# A minibinder on a bacterial WIF domain

The surface we are looking at has a hydrophobic patch, an exposed strand edge and a nook beside the target's C-terminal tail. It belongs to a WIF domain-containing protein from Verrucomicrobiota, and a 75-residue minibinder covers it with helices and a short strand.

Here is the target: MSASLQQLLTEQPPNASGVHEAVARHSEAIFGEFKGILPLLLGKREKGPFINLTLPNTVTESSEALLQTIADLIWVYDLRLISFVSAIRMQDDVTGETSMQALLITADKTHAFFQLPWKLEFDENSDISKFERSTASSDIIPREIWSQLFASKVTPDTRTISYDRLIERFGDAELLPQP

And here is the starting binder: MIYFLSDKEIFYIFLNLVQMLDSKDMTEEQKEEFIKIIEKAGGDKSKLSEDVKKFLEKNPDLLKKVFAVREIEVN

Predicted complex (target, then binder):
Amino acid sequence: MSASLQQLLTEQPPNASGVHEAVARHSEAIFGEFKGILPLLLGKREKGPFINLTLPNTVTESSEALLQTIADLIWVYDLRLISFVSAIRMQDDVTGETSMQALLITADKTHAFFQLPWKLEFDENSDISKFERSTASSDIIPREIWSQLFASKVTPDTRTISYDRLIERFGDAELLPQP
Amino acid sequence: MIYFLSDKEIFYIFLNLVQMLDSKDMTEEQKEEFIKIIEKAGGDKSKLSEDVKKFLEKNPDLLKKVFAVREIEVN
């Protein structure tokens, strides 16, 4: 595995655009080798190492639970940047047609915001046959959500509630690094 | 032991195990065994499910760690 996330992060500038490109290249390497999409979340702390995780299924089944978990991670670990990859279902507002895309979002405390959709094609076995960078004319997920999460004032009480919620969702405090 | 997992769930876990190859969460012996599973499959997803299930049964600590929050140091 020559294209590790750690190595790709090291090769890029240590800013939002560099993180965005590192995660994009990592996702493309995973597709190239295994024909799959790895849903991940990466967070850059104000102090300390990056955090990297795969979210539990109970979180990914609800957009409210997903956003709350991202918020709790930002607040507990004092994240200044997030970057995450997910498969999404898009619906055309006019035709009603649905399609699947993969989406990378990177946002930070300084209001940097990047998105990268990939166009997916599927073969007759429903396996992904194509994974190509595309463009979007508007924000697929409103950027204001991320600005609000990063702007929130975190108190000791808020941090404690958020950490307890993370433990509940991961099921074991040993799965979480020290804040 | 999670032998009732669907092929989709197994593939999802497989991709997370690949990400773990660069971590200290796997022993060197675990990494070597998992790499053999990757090489044996040769890019064929259909060959992964049974070998990954057996690997997880042999290494129950890894199933839990797949979902752990990991730390990445960048110098």
């Amino acid at each position: 595995m020559s294209a590790s996330l750690q190595q790709l992060l090291t090769e890029q500038p240590p800013n939002a655009s560099g993180v965005h490109e590192a995660v994009a290249r990592h996702s493309e390497a995973i597709f190239g080798e295994f024909k799959g999409i790895l849903p991940l979340l990466l967070g850059k702390r104000e102090k300390g190492p990056f955090i990297n995780l795969t979210l539990p299924n109970t979180v990914t089944e609800s957009s409210e639970a997903l956003l709350q978990t991202i918020a709790d991670l930002i607040w507990v670990y004092d994240l200044r940047l997030i970057s995450f990859v997910s498969a999404i279902r898009m619906q055309d507002d006019v035709t009603g047609e649905t399609s699947m895309q993969a989406l990378l979002i990177t946002a930070d405390k300084t209001h940097a915001f990047f998105q990268l959709p990939w166009k997916l094609e599927f073969d007759e076995n429903s396996d992904i046959s194509k994974f190509e960078r595309s463009t979007a004319s508007s924000d697929i997920i409103p950027r204001e959500i991320w600005s609000q999460l990063f702007a929130s004032k975190v108190t000791p009480d808020t941090r404690t509630i958020s950490y307890d919620r993370l433990i509940e969702r991961f099921g074991d405090a040993e799965l979480l690094p020290q804040p | 032991m999670i032998y009732f997992l669907s092929d989709k769930e197994i593939f999802y876990i497989f991709l997370n195990l690949v990400q773990m190859l660069d971590s200290k969460d796997m022993t060197e012996e675990q990494k070597e065994e998992f790499i053999k599973i990757i090489e044996k499959a040769g890019g064929d997803k259909s060959k992964l499910s049974e070998d990954v299930k057996k690997f997880l049964e042999k290494n129950p600590d890894l199933l839990k760690k797949v979902f752990a929050v990991r730390e990445i140091e960048v110098n």

Both the structures and every gain, loss or tie in binding come from computation, with nothing measured. Each mutant carries swaps in the binder and is compared with the template, our best design so far.

## The strand and its approaches

We begin with F67L and I72L, which leave predicted binding about the same. Position 67 only grazes target F170 with either side chain. Leucine at 72 keeps the backbone hydrogen bond to target F50 and the contact with L5, but lets go of Q6 and N52. The template stays.

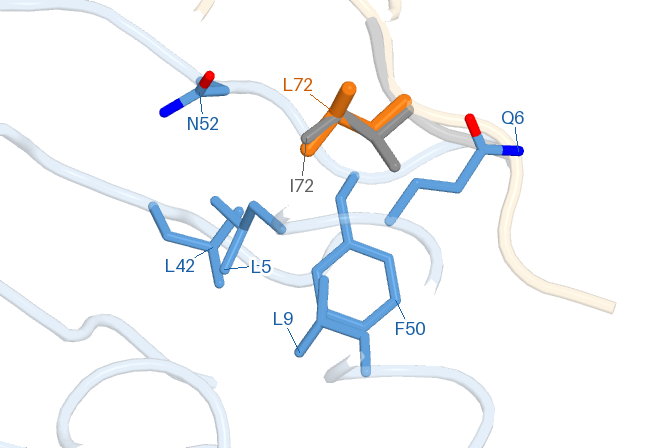
I72L near target L5, Q6, F50 and N52, with the old side chain gray, the new one orange and target residues blue. These views use one predicted model apiece and draw its polar contacts as dashes; some don't hold up in repeat predictions, and the text doesn't count them.

The mutant with F11L and Q19F is expected to be a much weaker binder. Binder F11 rests against target F34 and G36, whereas leucine finds no steady partner. Phenylalanine at 19 reaches beyond target L38 to L5, H26, N52 and T54, so touching more of the target is no guarantee of improvement.

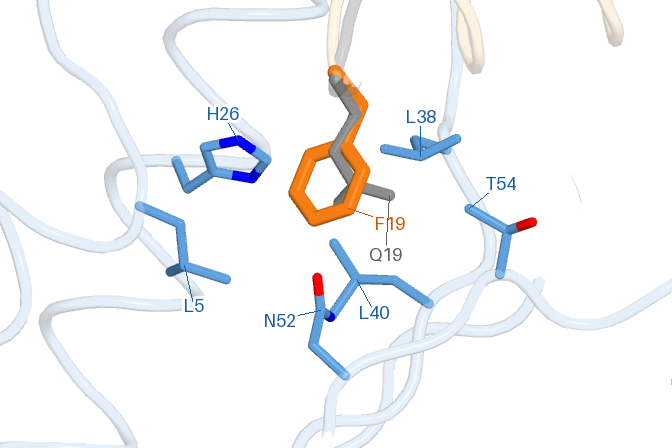
Q19F among target L5, H26, L38, N52 and T54.

With K45E and E73L, predicted binding is far weaker, and no reliable bound arrangement emerges. Binder K45 hydrogen-bonds to the backbone of target K35 and forms a salt bridge with D127, which a glutamate would plausibly repel. Binder E73, which meets target Q6 and P49, changes too, so either swap could be responsible.

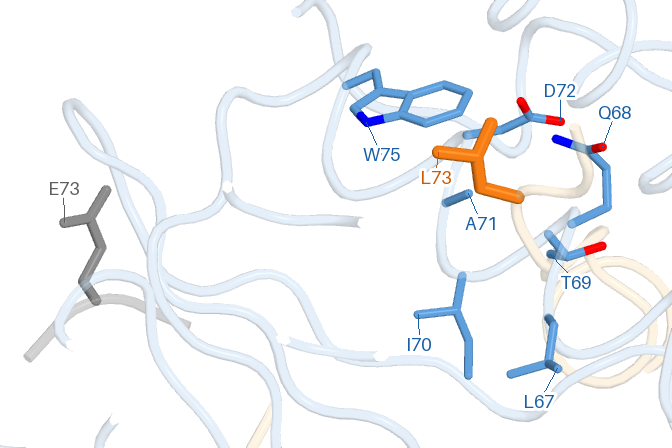
E73L, laid onto the template's pose, with target L67, Q68, D72 and W75.

V69L gives stronger predicted binding. Leucine keeps the backbone hydrogen bond to target L175 and the contacts with I51, L176 and P177, while trading L53 and F170 for Y77. Its extra reach probably suits this hydrophobic nook. This mutant becomes the template.

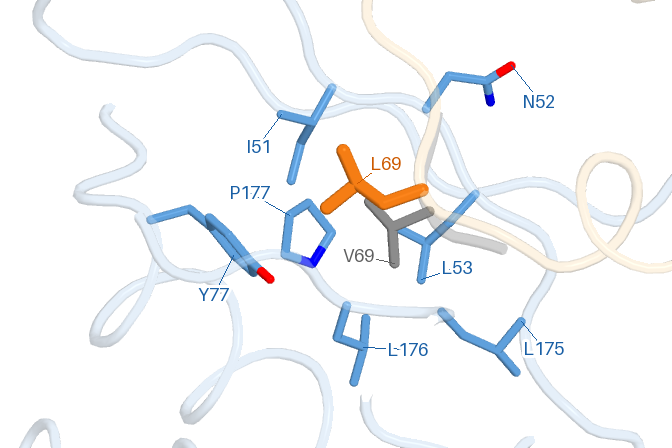
V69L beside target I51, Y77, L175, L176 and P177.

Combine L15N with K64I, and we expect a much weaker binder, whose placement is uncertain. Binder L15 lies against target F34, G36 and L38, a poor setting for a polar amide. Isoleucine, meanwhile, cannot replace the salt bridge from binder K64 to target E174.

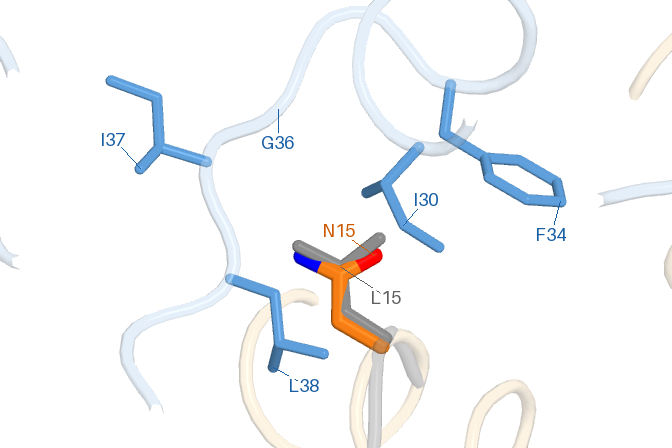
L15N, laid onto the template's pose, near target I30, F34, G36 and L38.

Now I72L on its own: predicted binding is weaker. The backbone bond to target F50 survives, as do contacts with L5 and Q6, but N52 is lost again. Isoleucine's branching may fit this strand better, although the earlier tie, with F67L on a different template, suggests that context matters.

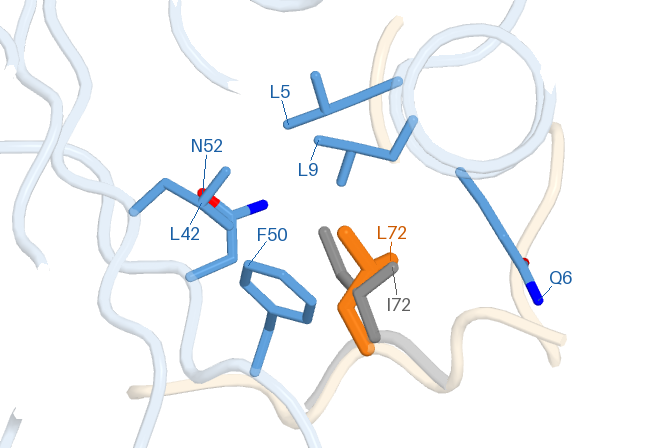
I72L with target L5, Q6, F50 and N52.

L69M with E73R makes little difference to predicted binding. Methionine occupies much the same nook, exchanging target L176 for L53. Arginine keeps the contact with target P49 and the hydrogen bond to Q6, which uses the binder's backbone and so can survive a charge reversal. Binder E71 loses its salt bridge to target R45, and we keep the template.

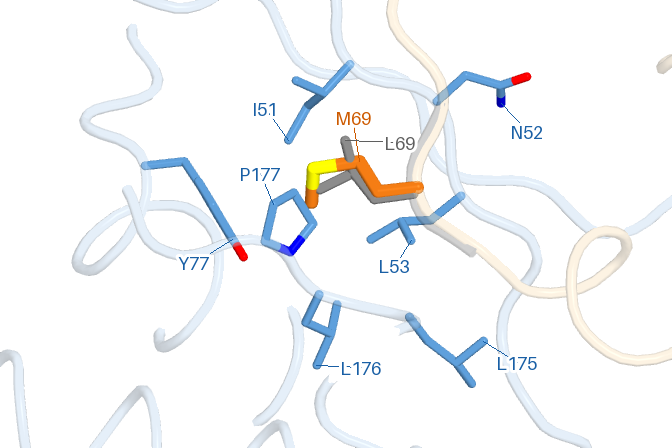
L69M among target I51, L53, Y77, L176 and P177.

## The first helix and the strand beside it

D22Q is expected to be a weaker binder. Aspartate hydrogen-bonds to target S4, while the longer, neutral glutamine merely touches it. Aspartate's length or charge may be better suited to the target's N-terminal end.

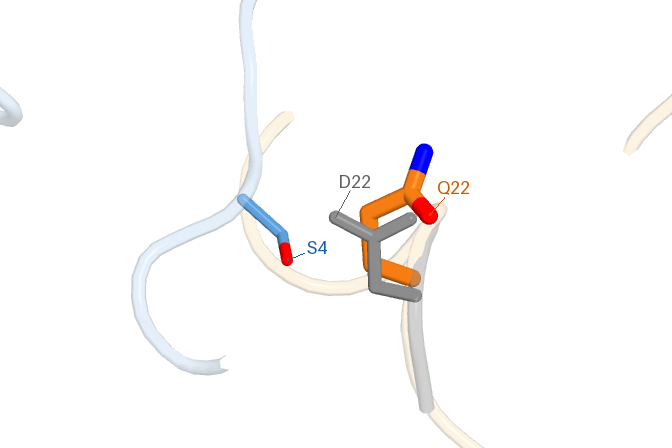
D22Q next to target S4.

Predicted binding is much weaker for Q19Y with R70Y, and the binder has no dependable position. In the template, binder Q19 touches target H26 and L38, and both Q19 and R70 hydrogen-bond to target N52. Two bulky rings may crowd that junction.

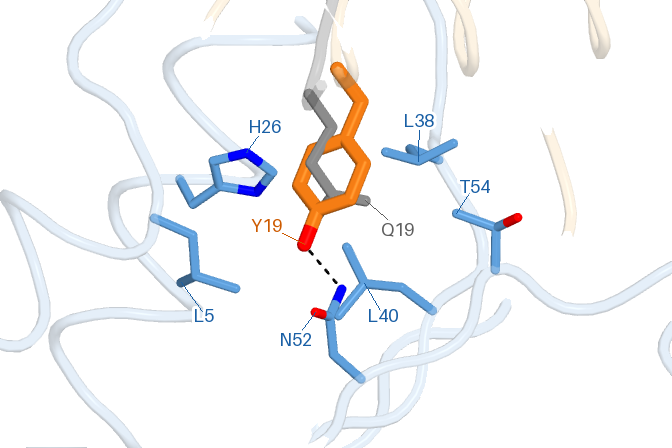
Q19Y near target H26, L38, N52 and T54.

Pairing F14K with I72F also yields a far weaker predicted binder that cannot be placed reliably. The first swap puts a charge where binder F14 meets target F34. The second brings a ring into the space by target L5, Q6 and N52. We cannot separate their effects.

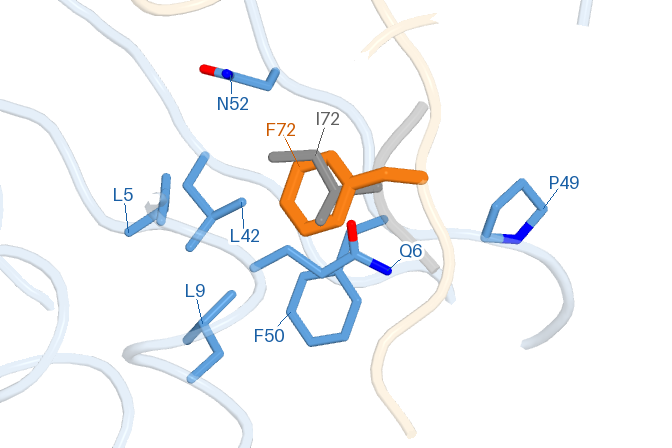
I72F with target L5, Q6, F50 and N52.

For Y12V with N16A, predicted binding is stronger. Valine keeps contact with target P39 but gives up tyrosine's contact with T54 and hydrogen bond to the L55 backbone. Alanine touches target T54 where asparagine hydrogen-bonded to it. Binder L15 now also reaches target I30 and I37, and binder E9 bonds to target N57, so the smaller side chains may let the helix settle closer. Both swaps enter the template.

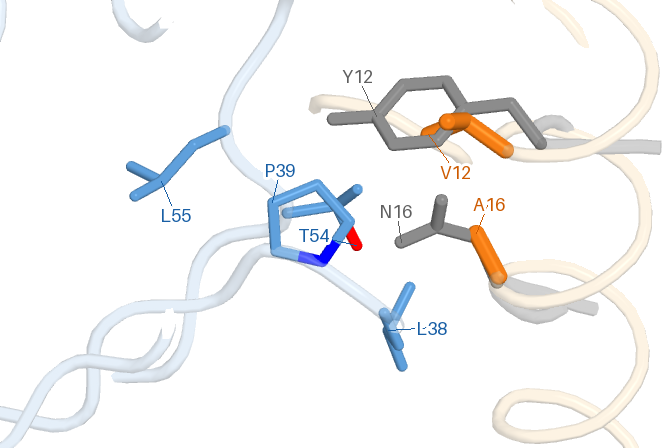
Y12V and N16A beside target L38, P39, T54 and L55.

F11L and V74I together are expected to make a much weaker binder, with no trustworthy complex. We lose the ring lying against target F34 and G36, and enlarge the valine that meets target L9 and F50. F11L has now appeared in two heavy losses, though never alone.

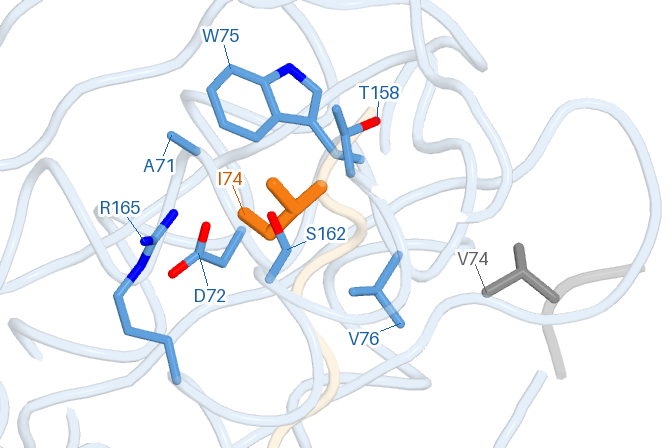
V74I, laid onto the template's pose, with target A71, D72, W75 and V76.

With E71M alone, predicted binding is far weaker and the docking becomes uncertain. In this template the glutamate only contacts target P49, which hardly explains so large an effect. It pairs with target R45 in other designs, so its charge may matter.

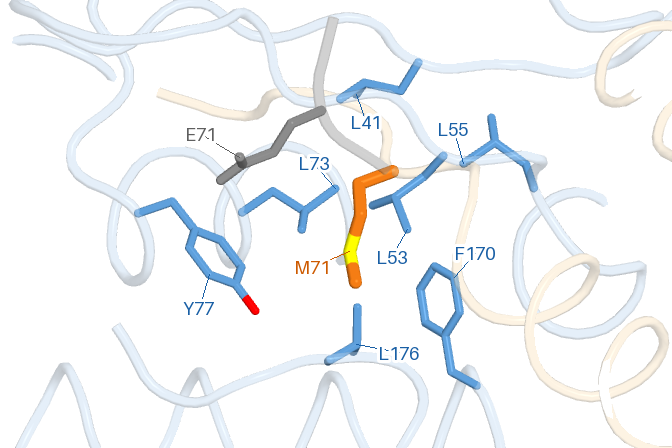
E71M with target L41, L53, L55 and Y77.

The mutant carrying Q19V and S23G is expected to be a stronger binder. Valine gives up the hydrogen bond to target N52 and only brushes H26, I30 and L38. Neither serine nor glycine at 23 has a steady target contact. The contacts leave the gain unexplained, and both swaps go forward.

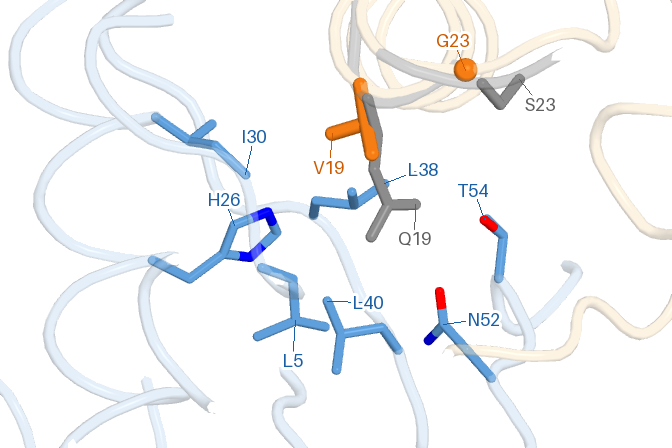
Q19V and S23G, with target H26, I30, L38 and N52.

## The hydrophobic patch and the margins

L15H makes predicted binding much weaker. Histidine still meets target I30, G36 and L38 but loses F34 and I37, and binder F11 slips off target G36. A polar ring seems a poor substitute for leucine here, consistent with the earlier mutant containing asparagine.

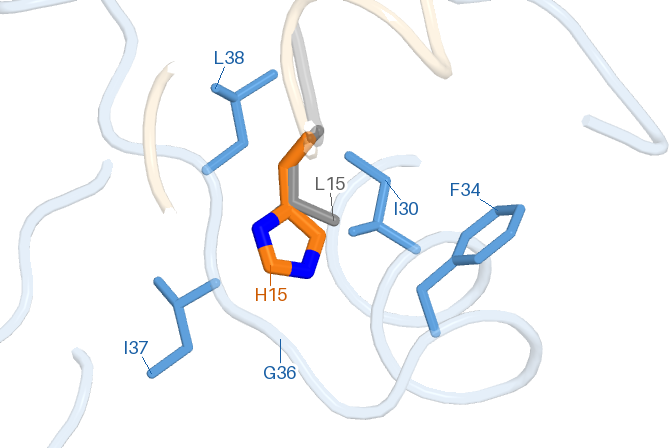
L15H against target I30, F34, G36, I37 and L38.

F11D plus R70W is expected to be a far weaker binder. Aspartate drops the contact with target G36, plausibly because a small charged group cannot cover the surface as a ring does. Tryptophan preserves the backbone bond to target N52, but binder V66 loses its backbone bond to target T54.

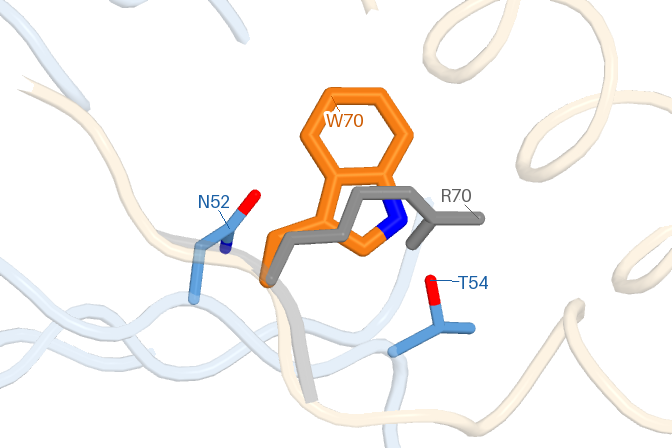
R70W beside target N52 and T54.

For D22Q with A68G, predicted binding is weaker. Here aspartate barely reaches target M1 and S4, and glutamine gains a hydrogen bond to the S2 backbone, so a lost bond at 22 cannot be the explanation this time. Glycine lacks the methyl group that rests on target L175 and may loosen the binder's loop. The template stands.

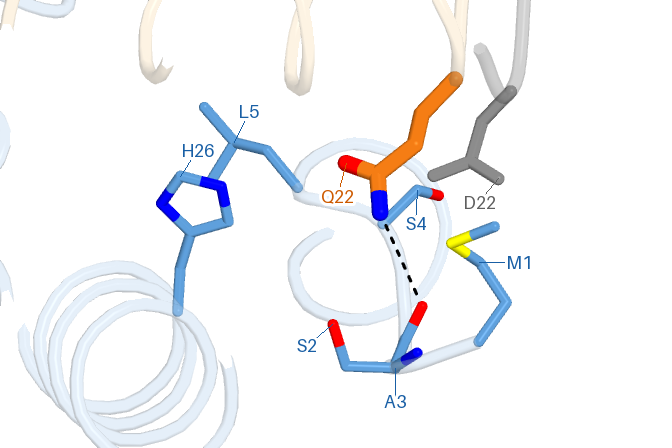
D22Q near target M1, S2 and S4.

## The whole interface

The best design carries Y12V, N16A, Q19V, S23G and V69L. It is expected to be a much stronger binder than the starting design, and its modelled interface is confident.

Its sequence is: MIYFLSDKEIFVIFLALVVMLDGKDMTEEQKEEFIKIIEKAGGDKSKLSEDVKKFLEKNPDLLKKVFALREIEVN

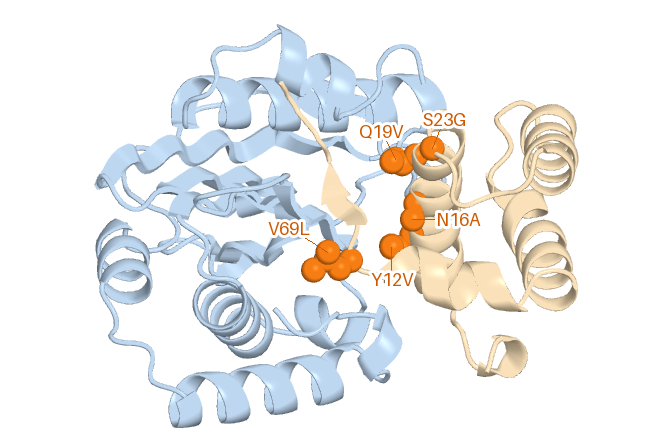
The final complex, with the target pale blue, the binder pale orange and side chains that differ from the start as orange spheres.

So what does this target want? The predictions favor hydrophobic cover from target I30 to L38, with leucine at binder position 15 and, on evidence from paired swaps, phenylalanines at 11 and 14. Nearby, they favor small side chains at 12 and 16 together, and valine at 19 together with glycine at 23.

Along the strand, the favored designs keep backbone bonds to target F50 and N52, with glutamate at binder position 71 and isoleucine at 72. Binder position 69 suits leucine, and perhaps methionine, in the nook by target Y77. The lysines at binder positions 45 and 64 face acidic target residues and look worth keeping, though neither is changed alone.

The predictions discourage polar side chains at binder position 15, methionine at 71 and glutamine at 22. Aromatic rings at 19, 70 and 72 also fare badly, although each arrives with a second swap that may share the blame.